# Side chains at an antibody interface with a DUF4242 protein

The target is a small protein containing a DUF4242 domain. The antibody's site on it is a mostly helical stretch near the N-terminus, together with a loop from later in the chain.

Target sequence: MPDYVIERDMPGAGQLGPADLKGASQHSCSVIKDLGPDIEWVHSYVTDDKIYCVYRAPDEQLIRDHAERSGFPANRISQVRAMIDPTTAEG

The binder is an antibody Fv, made of a heavy and a light variable domain.

Starting design: VH: QVQLVQSGAEVKKPGASVKVSCKASGYTTNLGTIEWVRQAPRQGLEWMGEIWEAFGFTRLNQKFKDRVTMTRDTSTSTVYMELSSLRSEDTAVYYCAREVGPDAEIYWGQGTLVTVSS VL: DIVMTQTPLSLSVTPGQPASISCRSSQSLVDKHFGTLLYWYLHKPGQPPQLLIYEVSNRASGVPDRFSGSGSGTDFTLKISRVEAEDVGVYYCMQGNHFPPTFGGGTKVEIK

Predicted complex (target, then binder):
């Protein structure tokens, strides 16, 4: 099942406190539960003005359905073609 | 500076509805939540729910979900909590609150007394 | 819902003496990324609640260092090293790890 990176333009995201981030996470998981077992939230990176989310889903449409139901923006959705890390340099 | 100003006290009869407003001012982003907490006389604090100002979605305490509606007006930086089918046990002071920043700084409205009496 | 049990229900304290308030949760308050979202509030008559401690042990801005918080898992404590007249009110713990957020029943602190 493909991985996707979703960029969410959220000016001031870096100023969200722990309770707000917890609440947003719980809301996202509730939407995922309603959408069914074919979509999985892996993790997200919260930066000053953007949240970068990593999801697994069969296609981009299900990720857009999540964004529509949750009310969170999905400004750019990119399918992951490969993953690399320092171990990729070994050999 | 951040300030939350609530609407004034209200007296209601059982079965009526009340709509309490909470207006934010200062240099807050509208990203985040406004939460509602109440305290009945001689009772503890009770979390009612929250609304995300920027996105409008809500999370409501199940105890109230059929009687509580939370809305916002982004043009005036105001959120509303409406409680319907009022009972005498809904007599309470209702507070709005907002978390700001990673250090969990919290700003509170001054409170709104709602009295439900025959 | 997570039940937050505070003890004692009330304290009567001589000025300058220490006070200790216990808060126990019905489930563990642990989050991999944010840890324990356990808060202490002071609620004085006629005022909104005042945050004293966030995330178990961090003092909120402007809160005197005579207030300290500790604990983990299900057991948490607020301590006041020397109670002053301005500390009178009802103290509440609150958890944010599990939806919905829930408050403890409160501990009334009075000066005798």
């Amino acid at each position: 099942m493909p991985d996707y990176v979703i960029e969410r333009d959220m000016p001031g995201a870096g100023q969200l406190g722990p309770a707000d981030l917890k609440g947003a996470s719980q809301h996202s998981c509730s939407v995922i539960k309603d959408l069914g077992p074919d979509i999985e939230w892996v993790h997200s990176y919260v930066t000053d003005d953007k949240i970068y989310c990593v999801y697994r889903a069969p296609d981009e449409q299900l990720i857009r359905d999540h964004a529509e139901r949750s009310g969170f923006p999905a400004n750019r959705i990119s399918q992951v073609r490969a993953m690399i890390d320092p171990t990729t340099a070994e050999g | 500076q951040v300030q939350l100003v609530q609407s004034g006290a209200e007296v209601k009869k059982p079965g009526a509805s009340v709509k309490v407003s909470c207006k934010a001012s200062g240099y807050t982003t509208n990203l985040g939540t406004i939460e509602w907490v109440r305290q009945a006389p001689r009772q503890g604090l009770e979390w009612m729910g929250e609304i995300w100002e920027a996105f409008g979605f809500t999370r409501l305490n199940q105890k109230f979900k059929d009687r509580v509606t939370m809305t916002r007006d982004t043009s005036t930086s105001t959120v509303y909590m409406e409680l319907s089918s009022l009972r005498s046990e809904d007599t309470a002071v209702y507070y709005c609150a907002r978390e700001v920043g990673p250090d969990a700084e919290i700003y509170w409205g001054q409170g709104t007394l709602v009295t439900v009496s025959s | 819902d997570i039940v937050m049990t505070q003890t004692p229900l009330s304290l009567s304290v001589t000025p300058g003496q220490p006070a200790s308030i216990s808060c126990r949760s019905s489930q563990s308050l642990v989050d991999k990324h944010f840890g324990t979202l356990l808060y202490w509030y002071l609620h004085k008559p006629g005022q909104p609640p005042q945050l004293l401690i966030y995330e178990v042990s961090n003092r909120a801005s402007g809160v005197p260092d005579r207030f300290s918080g500790s604990g983990s898992g299900t057991d948490f404590t607020l301590k006041i090293s020397r109670v002053e007249a301005e500390d009178v009110g009802v103290y509440y713990c609150m958890q944010g790890n599990h939806f919905p957020p829930t408050f403890g029943g409160g501990t009334k602190v009075e000066i005798k």

Residues are numbered sequentially along each chain, without a standard antibody scheme. All the complexes described here are models, and the binding outcomes are predicted from them rather than measured.

In the starting design, heavy L31, W52, F55 and F57 cover a largely nonpolar surface that includes target M10, L16, A24 and F72. Heavy E99 hydrogen-bonds to the backbone of target A19 and D20. The light chain meets target P18, L21 and K22, with light D31 forming a salt bridge to the lysine. Each variant is built on the best design so far and compared with it.

## The CDR3 loops and light CDR1 along the helical stretch

The first variant is light H98R, at a CDR3 histidine that only grazes target Q26. Predicted binding is essentially unchanged, so the starting design stays. The arginine also makes little contact, while nearby light F34 gains packing against target K22 and light N97 loses its backbone hydrogen bond to that residue. The longer side chain seems to find no useful partner.

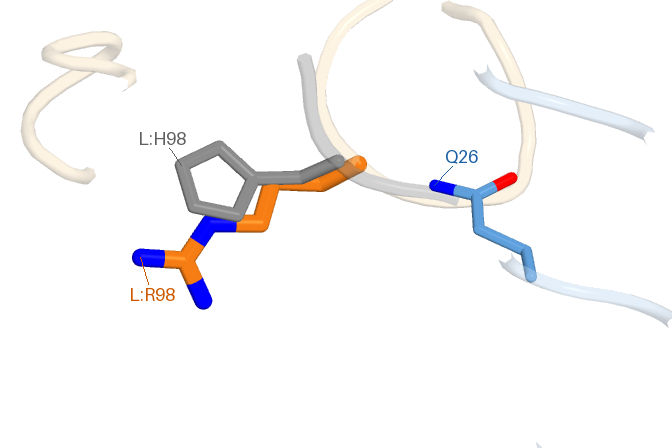
Light H98R beside target Q26, with the old side chain in gray, the new one in orange and the target residue in blue. These views use one predicted model apiece and draw its polar contacts as dashes; a bond that most other predictions lack is treated as absent in the text.

Heavy G101A adds a methyl group to a CDR3 glycine whose backbone hydrogen-bonds to the backbone of target Q15. The mutation is predicted to be neutral and is not kept. Alanine rests against target Q15 in place of that bond, and heavy E99 loses its contacts with target G17 and A19. The new packing may roughly offset these losses.

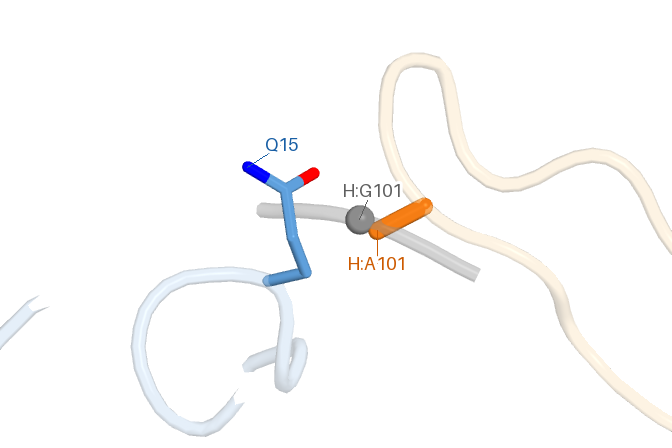
Heavy G101A next to target Q15.

In light CDR1, F34L replaces an aromatic ring lying against target P18 and L21. Predicted binding is improved, and this becomes the best design so far. Leucine keeps the contact with target L21 and trades P18 for K22. Lysine has a long hydrocarbon stem beneath its charge, and a branched aliphatic side chain may fit that stem and the neighboring leucine better than a flat ring does.

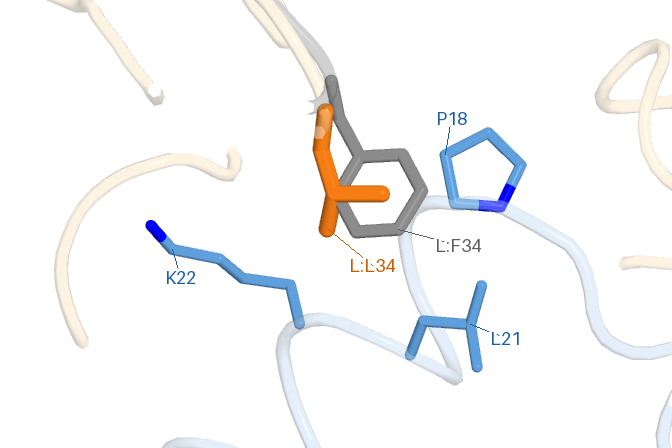
Light F34L with target P18, L21 and K22.

Heavy G101N puts a polar amide at the glycine that bonds to the backbone of target Q15. Predicted binding stays about the same, and glycine is retained. Asparagine only brushes target Q15, and heavy E99 again loses its contacts with target G17 and A19, although light L34 and E55 gain packing on target P18. Both replacements of this glycine disturb heavy E99, suggesting that a side chain here shifts the loop for no net gain.

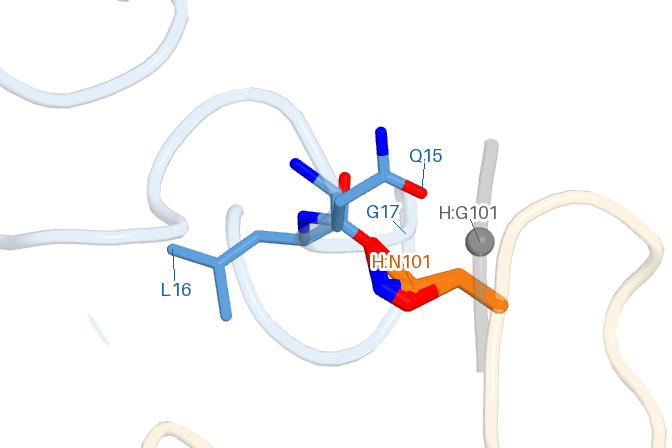
Heavy G101N alongside target Q15, L16 and G17.

## Heavy CDR2, light CDR3 and the CDR1 loops

The next variant pairs heavy W52F with light N97T. The tryptophan lies across target L16, D20 and A24, while the asparagine makes a backbone hydrogen bond with target K22. Together the mutations are predicted to be neutral, and the pair is set aside. The smaller ring sits on target G23 and A24, threonine makes backbone hydrogen bonds with target K22 and Q26, and light L37 loses its packing on target P18. The two mutations could each matter little, or their effects could cancel.

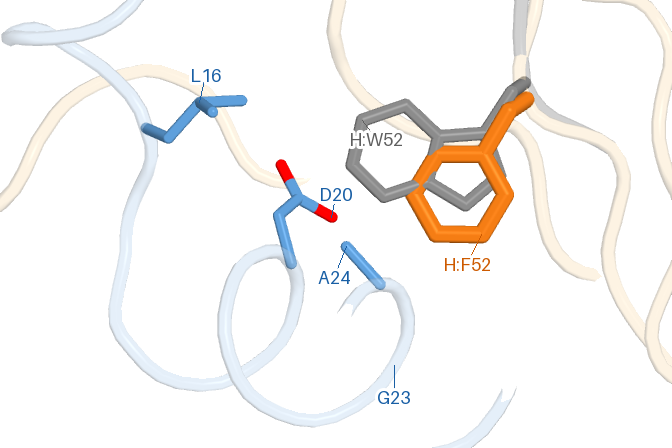
Heavy W52F with target L16, D20, G23 and A24.

Heavy L31F and light F99S also come together. The leucine packs against target M10, G12 and A13, whereas the light-chain phenylalanine hardly reaches target Q26. Predicted binding is reduced, so both original residues stay. Heavy F31 contacts target M10 and P11, giving up G12 and A13, and light S99 remains marginal. The ring may fit this surface poorly, or serine may remove support within the antibody, but the variant cannot separate these possibilities.

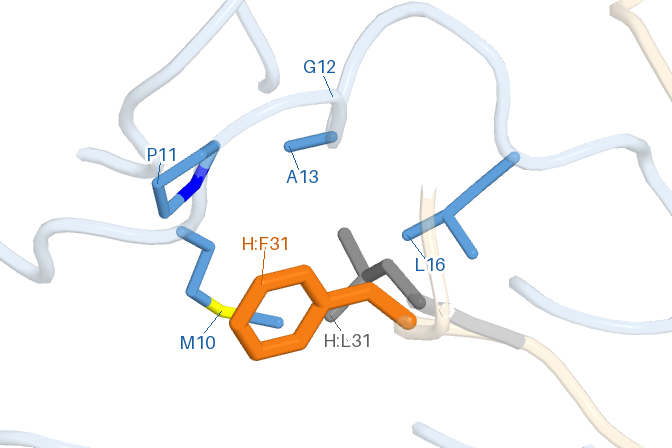
Heavy L31F near target M10, P11, G12, A13 and L16.

Light G96V gives a side chain to a CDR3 position that has only a faint contact with target K22. This mutation is predicted to be beneficial and is carried forward. Valine packs against target A19, whose methyl group is a natural partner for a small hydrophobic residue. The gain may come from that contact, from restricting a flexible glycine backbone, or from both.

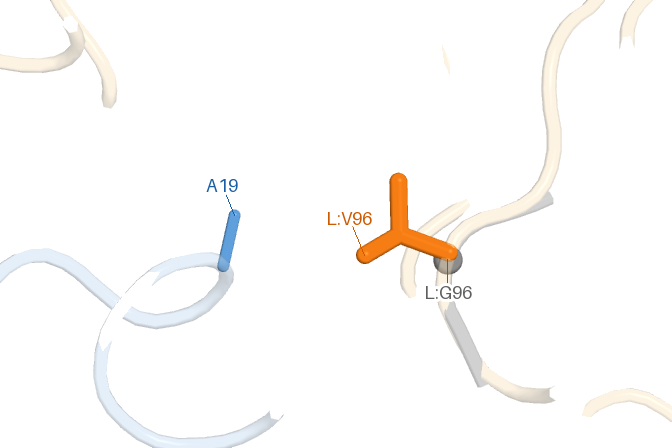
Light G96V beside target A19.

Light L34M exchanges the leucine resting on target L21 and K22 for a more flexible, unbranched side chain. With predicted binding about level, leucine remains. Methionine contacts target P18 and L21, as the original phenylalanine did. Contact with target K22 is therefore unlikely to be the whole explanation for leucine's advantage, and a preference for a nonaromatic hydrophobic side chain fits all three residues better.

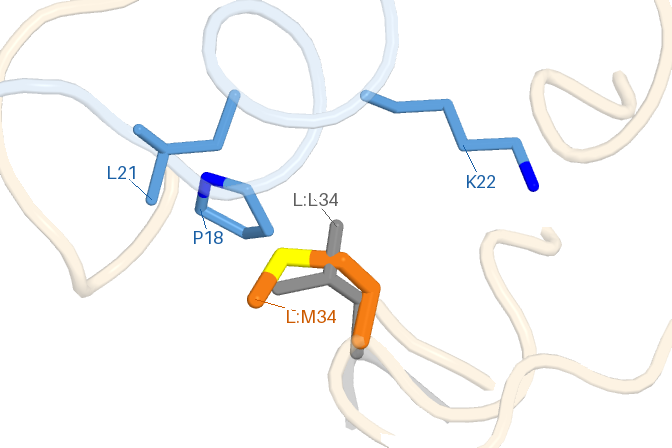
Light L34M with target P18, L21 and K22.

Heavy L31P alters the CDR1 leucine, which in the best design so far touches target M10, G12, A13 and L16. The change is predicted to be neutral and is not adopted. Proline reaches the same residues, and heavy T29 gains a contact with target P11. Its compact nonpolar ring apparently covers this patch about as well as leucine.

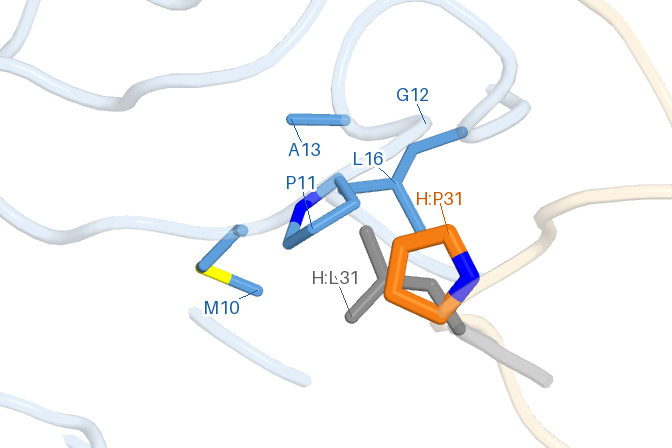
Heavy L31P near target M10, P11, G12, A13 and L16.

One position along, heavy G32S replaces a glycine that skims target L16 and D20. Predicted binding shows no clear change, and glycine stays. Serine only grazes target D20. Heavy E99 loses its packing on target G17 and its bond to the backbone of target D20, and heavy G101 loses its bond to target Q15. The contacts do not explain why these losses cost so little.

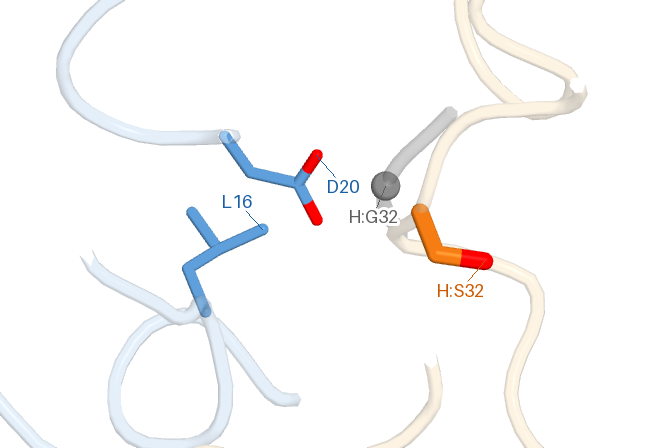
Heavy G32S beside target L16 and D20.

Heavy L31A with light V96Q changes two nonpolar contacts: the leucine on target M10, G12, A13 and L16, and the valine on target A19. The combination is predicted to be neutral and is left behind. Both new side chains touch the target only lightly, while heavy T29 gains packing on target G12 and heavy F57 on target G71. Those gains may compensate. It is also possible that much of the benefit at light position 96 comes simply from replacing glycine.

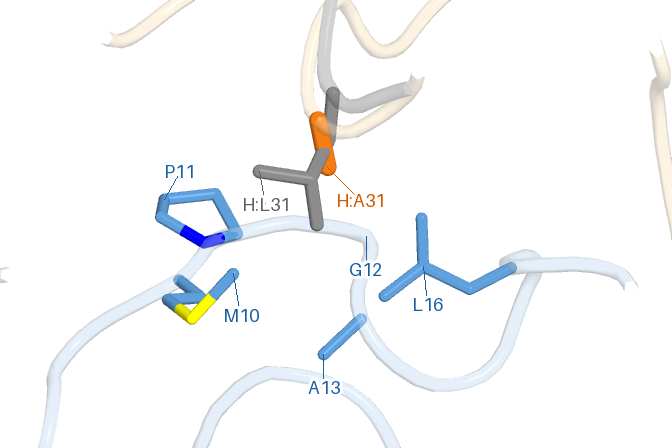
Heavy L31A near target M10, P11, G12, A13 and L16.

## The target surface from Q15 to H27

Light N97R and F99M both fall in CDR3, where the asparagine has a backbone hydrogen bond with target K22 and the phenylalanine lies just within reach of target Q26. This variant is predicted to be deleterious and is dropped. Arginine keeps the bond and packs against target K22, but it also brings a positive charge close to the lysine's own. Methionine makes little contact, and packing is lost between heavy R59 and target H27 and between light L37 and target P18. Charge repulsion is a plausible cause, although this pair shares the loss of light F99 with the earlier deleterious variant.

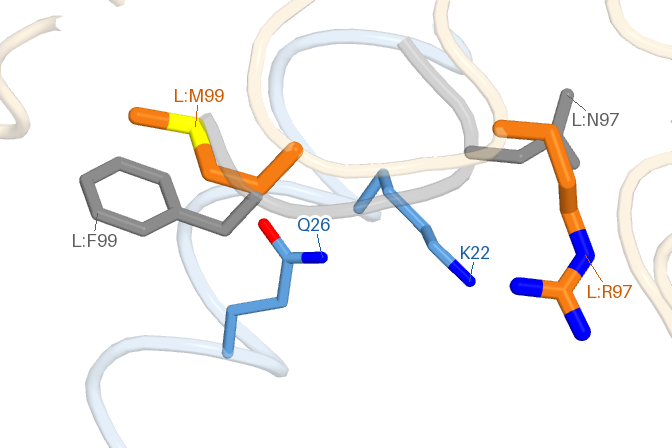
Light N97R and F99M with target K22 and Q26.

Heavy R59L replaces a CDR2 arginine that packs against target G23 and H27 and hydrogen-bonds to target Q26 and the G23 backbone. Predicted binding is effectively unchanged, so arginine is kept. Leucine preserves the packing without the bonds, and light F99 settles against target Q26. Hydrogen bonds at a surface compete with water, which may explain why these seem dispensable.

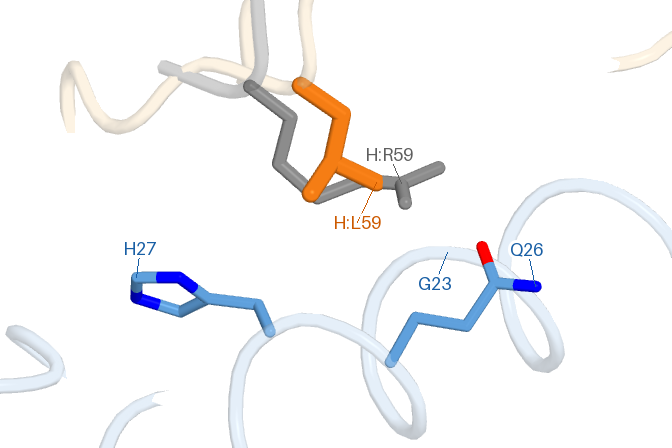
Heavy R59L with target G23, Q26 and H27.

In heavy CDR3, P102A removes a proline ring that sits loosely beside target Q15, L16, G17 and P18. The mutation is predicted to be neutral, and proline remains. Alanine is similarly loose against target Q15, G17 and P18, so the ring appears to add little in this design.

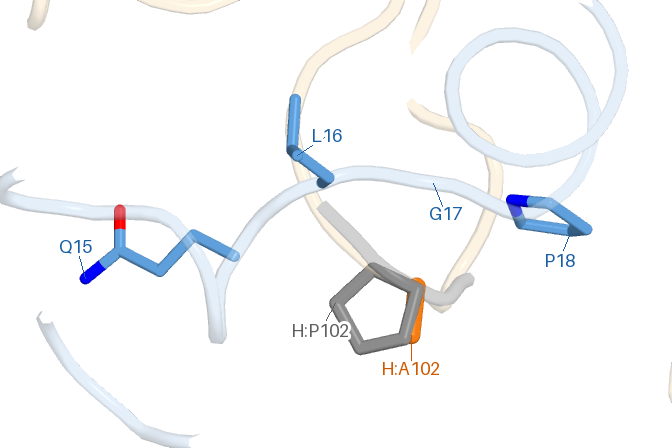
Heavy P102A alongside target Q15, L16, G17 and P18.

Heavy R59Q substitutes an uncharged amide for the arginine that engages target G23, Q26 and H27. Predicted binding holds about steady, and the best design so far stands. Glutamine retains only the hydrogen bond to the backbone of target G23, while light F99 again gains packing on target Q26. Taken with the leucine variant, this suggests that the position does not need a positive charge.

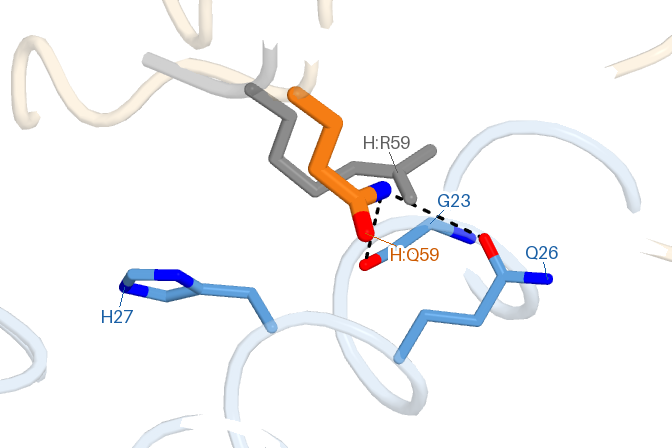
Heavy R59Q with target G23, Q26 and H27.

Heavy T33A is combined with light N97T. The heavy-chain threonine hydrogen-bonds to target D20, and the light-chain asparagine has its backbone bond with target K22. Predicted binding is improved, and both mutations are kept. Heavy A33 makes a backbone hydrogen bond with target D20, while light T97 packs against target K22 and makes backbone bonds with both K22 and Q26.

Neighboring contacts shift too. Heavy W52 trades target L16 for G23, heavy F55 gains target G71 and heavy E99 packs on target D20, while heavy R59 and light L37 lose target H27 and P18, respectively. The pair may let the helix seat more favorably. Neither mutation can take the credit alone, since light N97T also appears in a neutral pair and heavy T33A is never tried separately.

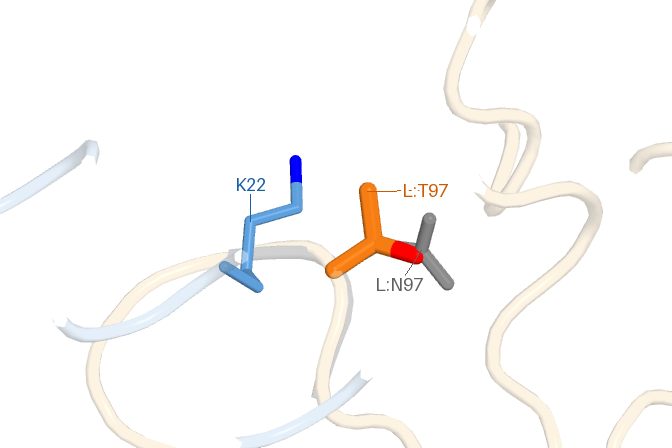
Light N97T beside target K22.

## What this target wants from a binder

The best design overall carries heavy T33A and light F34L, G96V and N97T. Its predicted binding is greatly improved over the start, and its interface is modeled with confidence.

Final design: VH: QVQLVQSGAEVKKPGASVKVSCKASGYTTNLGAIEWVRQAPRQGLEWMGEIWEAFGFTRLNQKFKDRVTMTRDTSTSTVYMELSSLRSEDTAVYYCAREVGPDAEIYWGQGTLVTVSS VL: DIVMTQTPLSLSVTPGQPASISCRSSQSLVDKHLGTLLYWYLHKPGQPPQLLIYEVSNRASGVPDRFSGSGSGTDFTLKISRVEAEDVGVYYCMQVTHFPPTFGGGTKVEIK

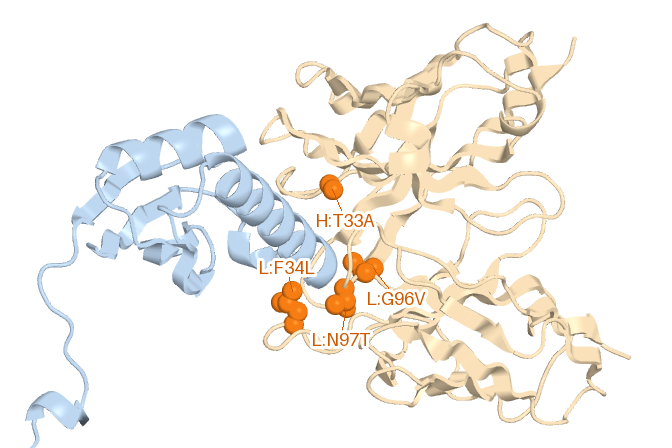
The whole final complex, with the target in pale blue, the binder in pale orange and the side chains that differ from the start as orange spheres.

The design that the predictions favor has broad nonpolar coverage from the heavy chain. Heavy L31 covers the patch around target M10 and A13, heavy W52 lies along the helix, and heavy F55 and F57 meet the region around target F72. Heavy A33, E99 and G101 add hydrogen bonds involving backbone atoms, and light D31 pairs with target K22. Heavy F55, F57 and E99 and light D31 are never varied, so their importance is inferred from contacts alone.

On the light chain, the predictions favor leucine or methionine over phenylalanine at position 34, beside target L21, and valine over glycine at position 96, facing target A19. They also favor a small, uncharged threonine at light position 97 together with alanine at heavy position 33. Heavy positions 32, 59, 101 and 102 and light position 98 tolerate the replacements tried but gain nothing from them.

The combinations to avoid are a bulky ring at heavy position 31 with serine at light position 99, and an arginine beside target K22 with methionine at light position 99. Because both remove light F99, the cautious reading of the predictions is to keep that phenylalanine, use a nonaromatic hydrophobic residue at heavy position 31, and keep positive charge away from target K22.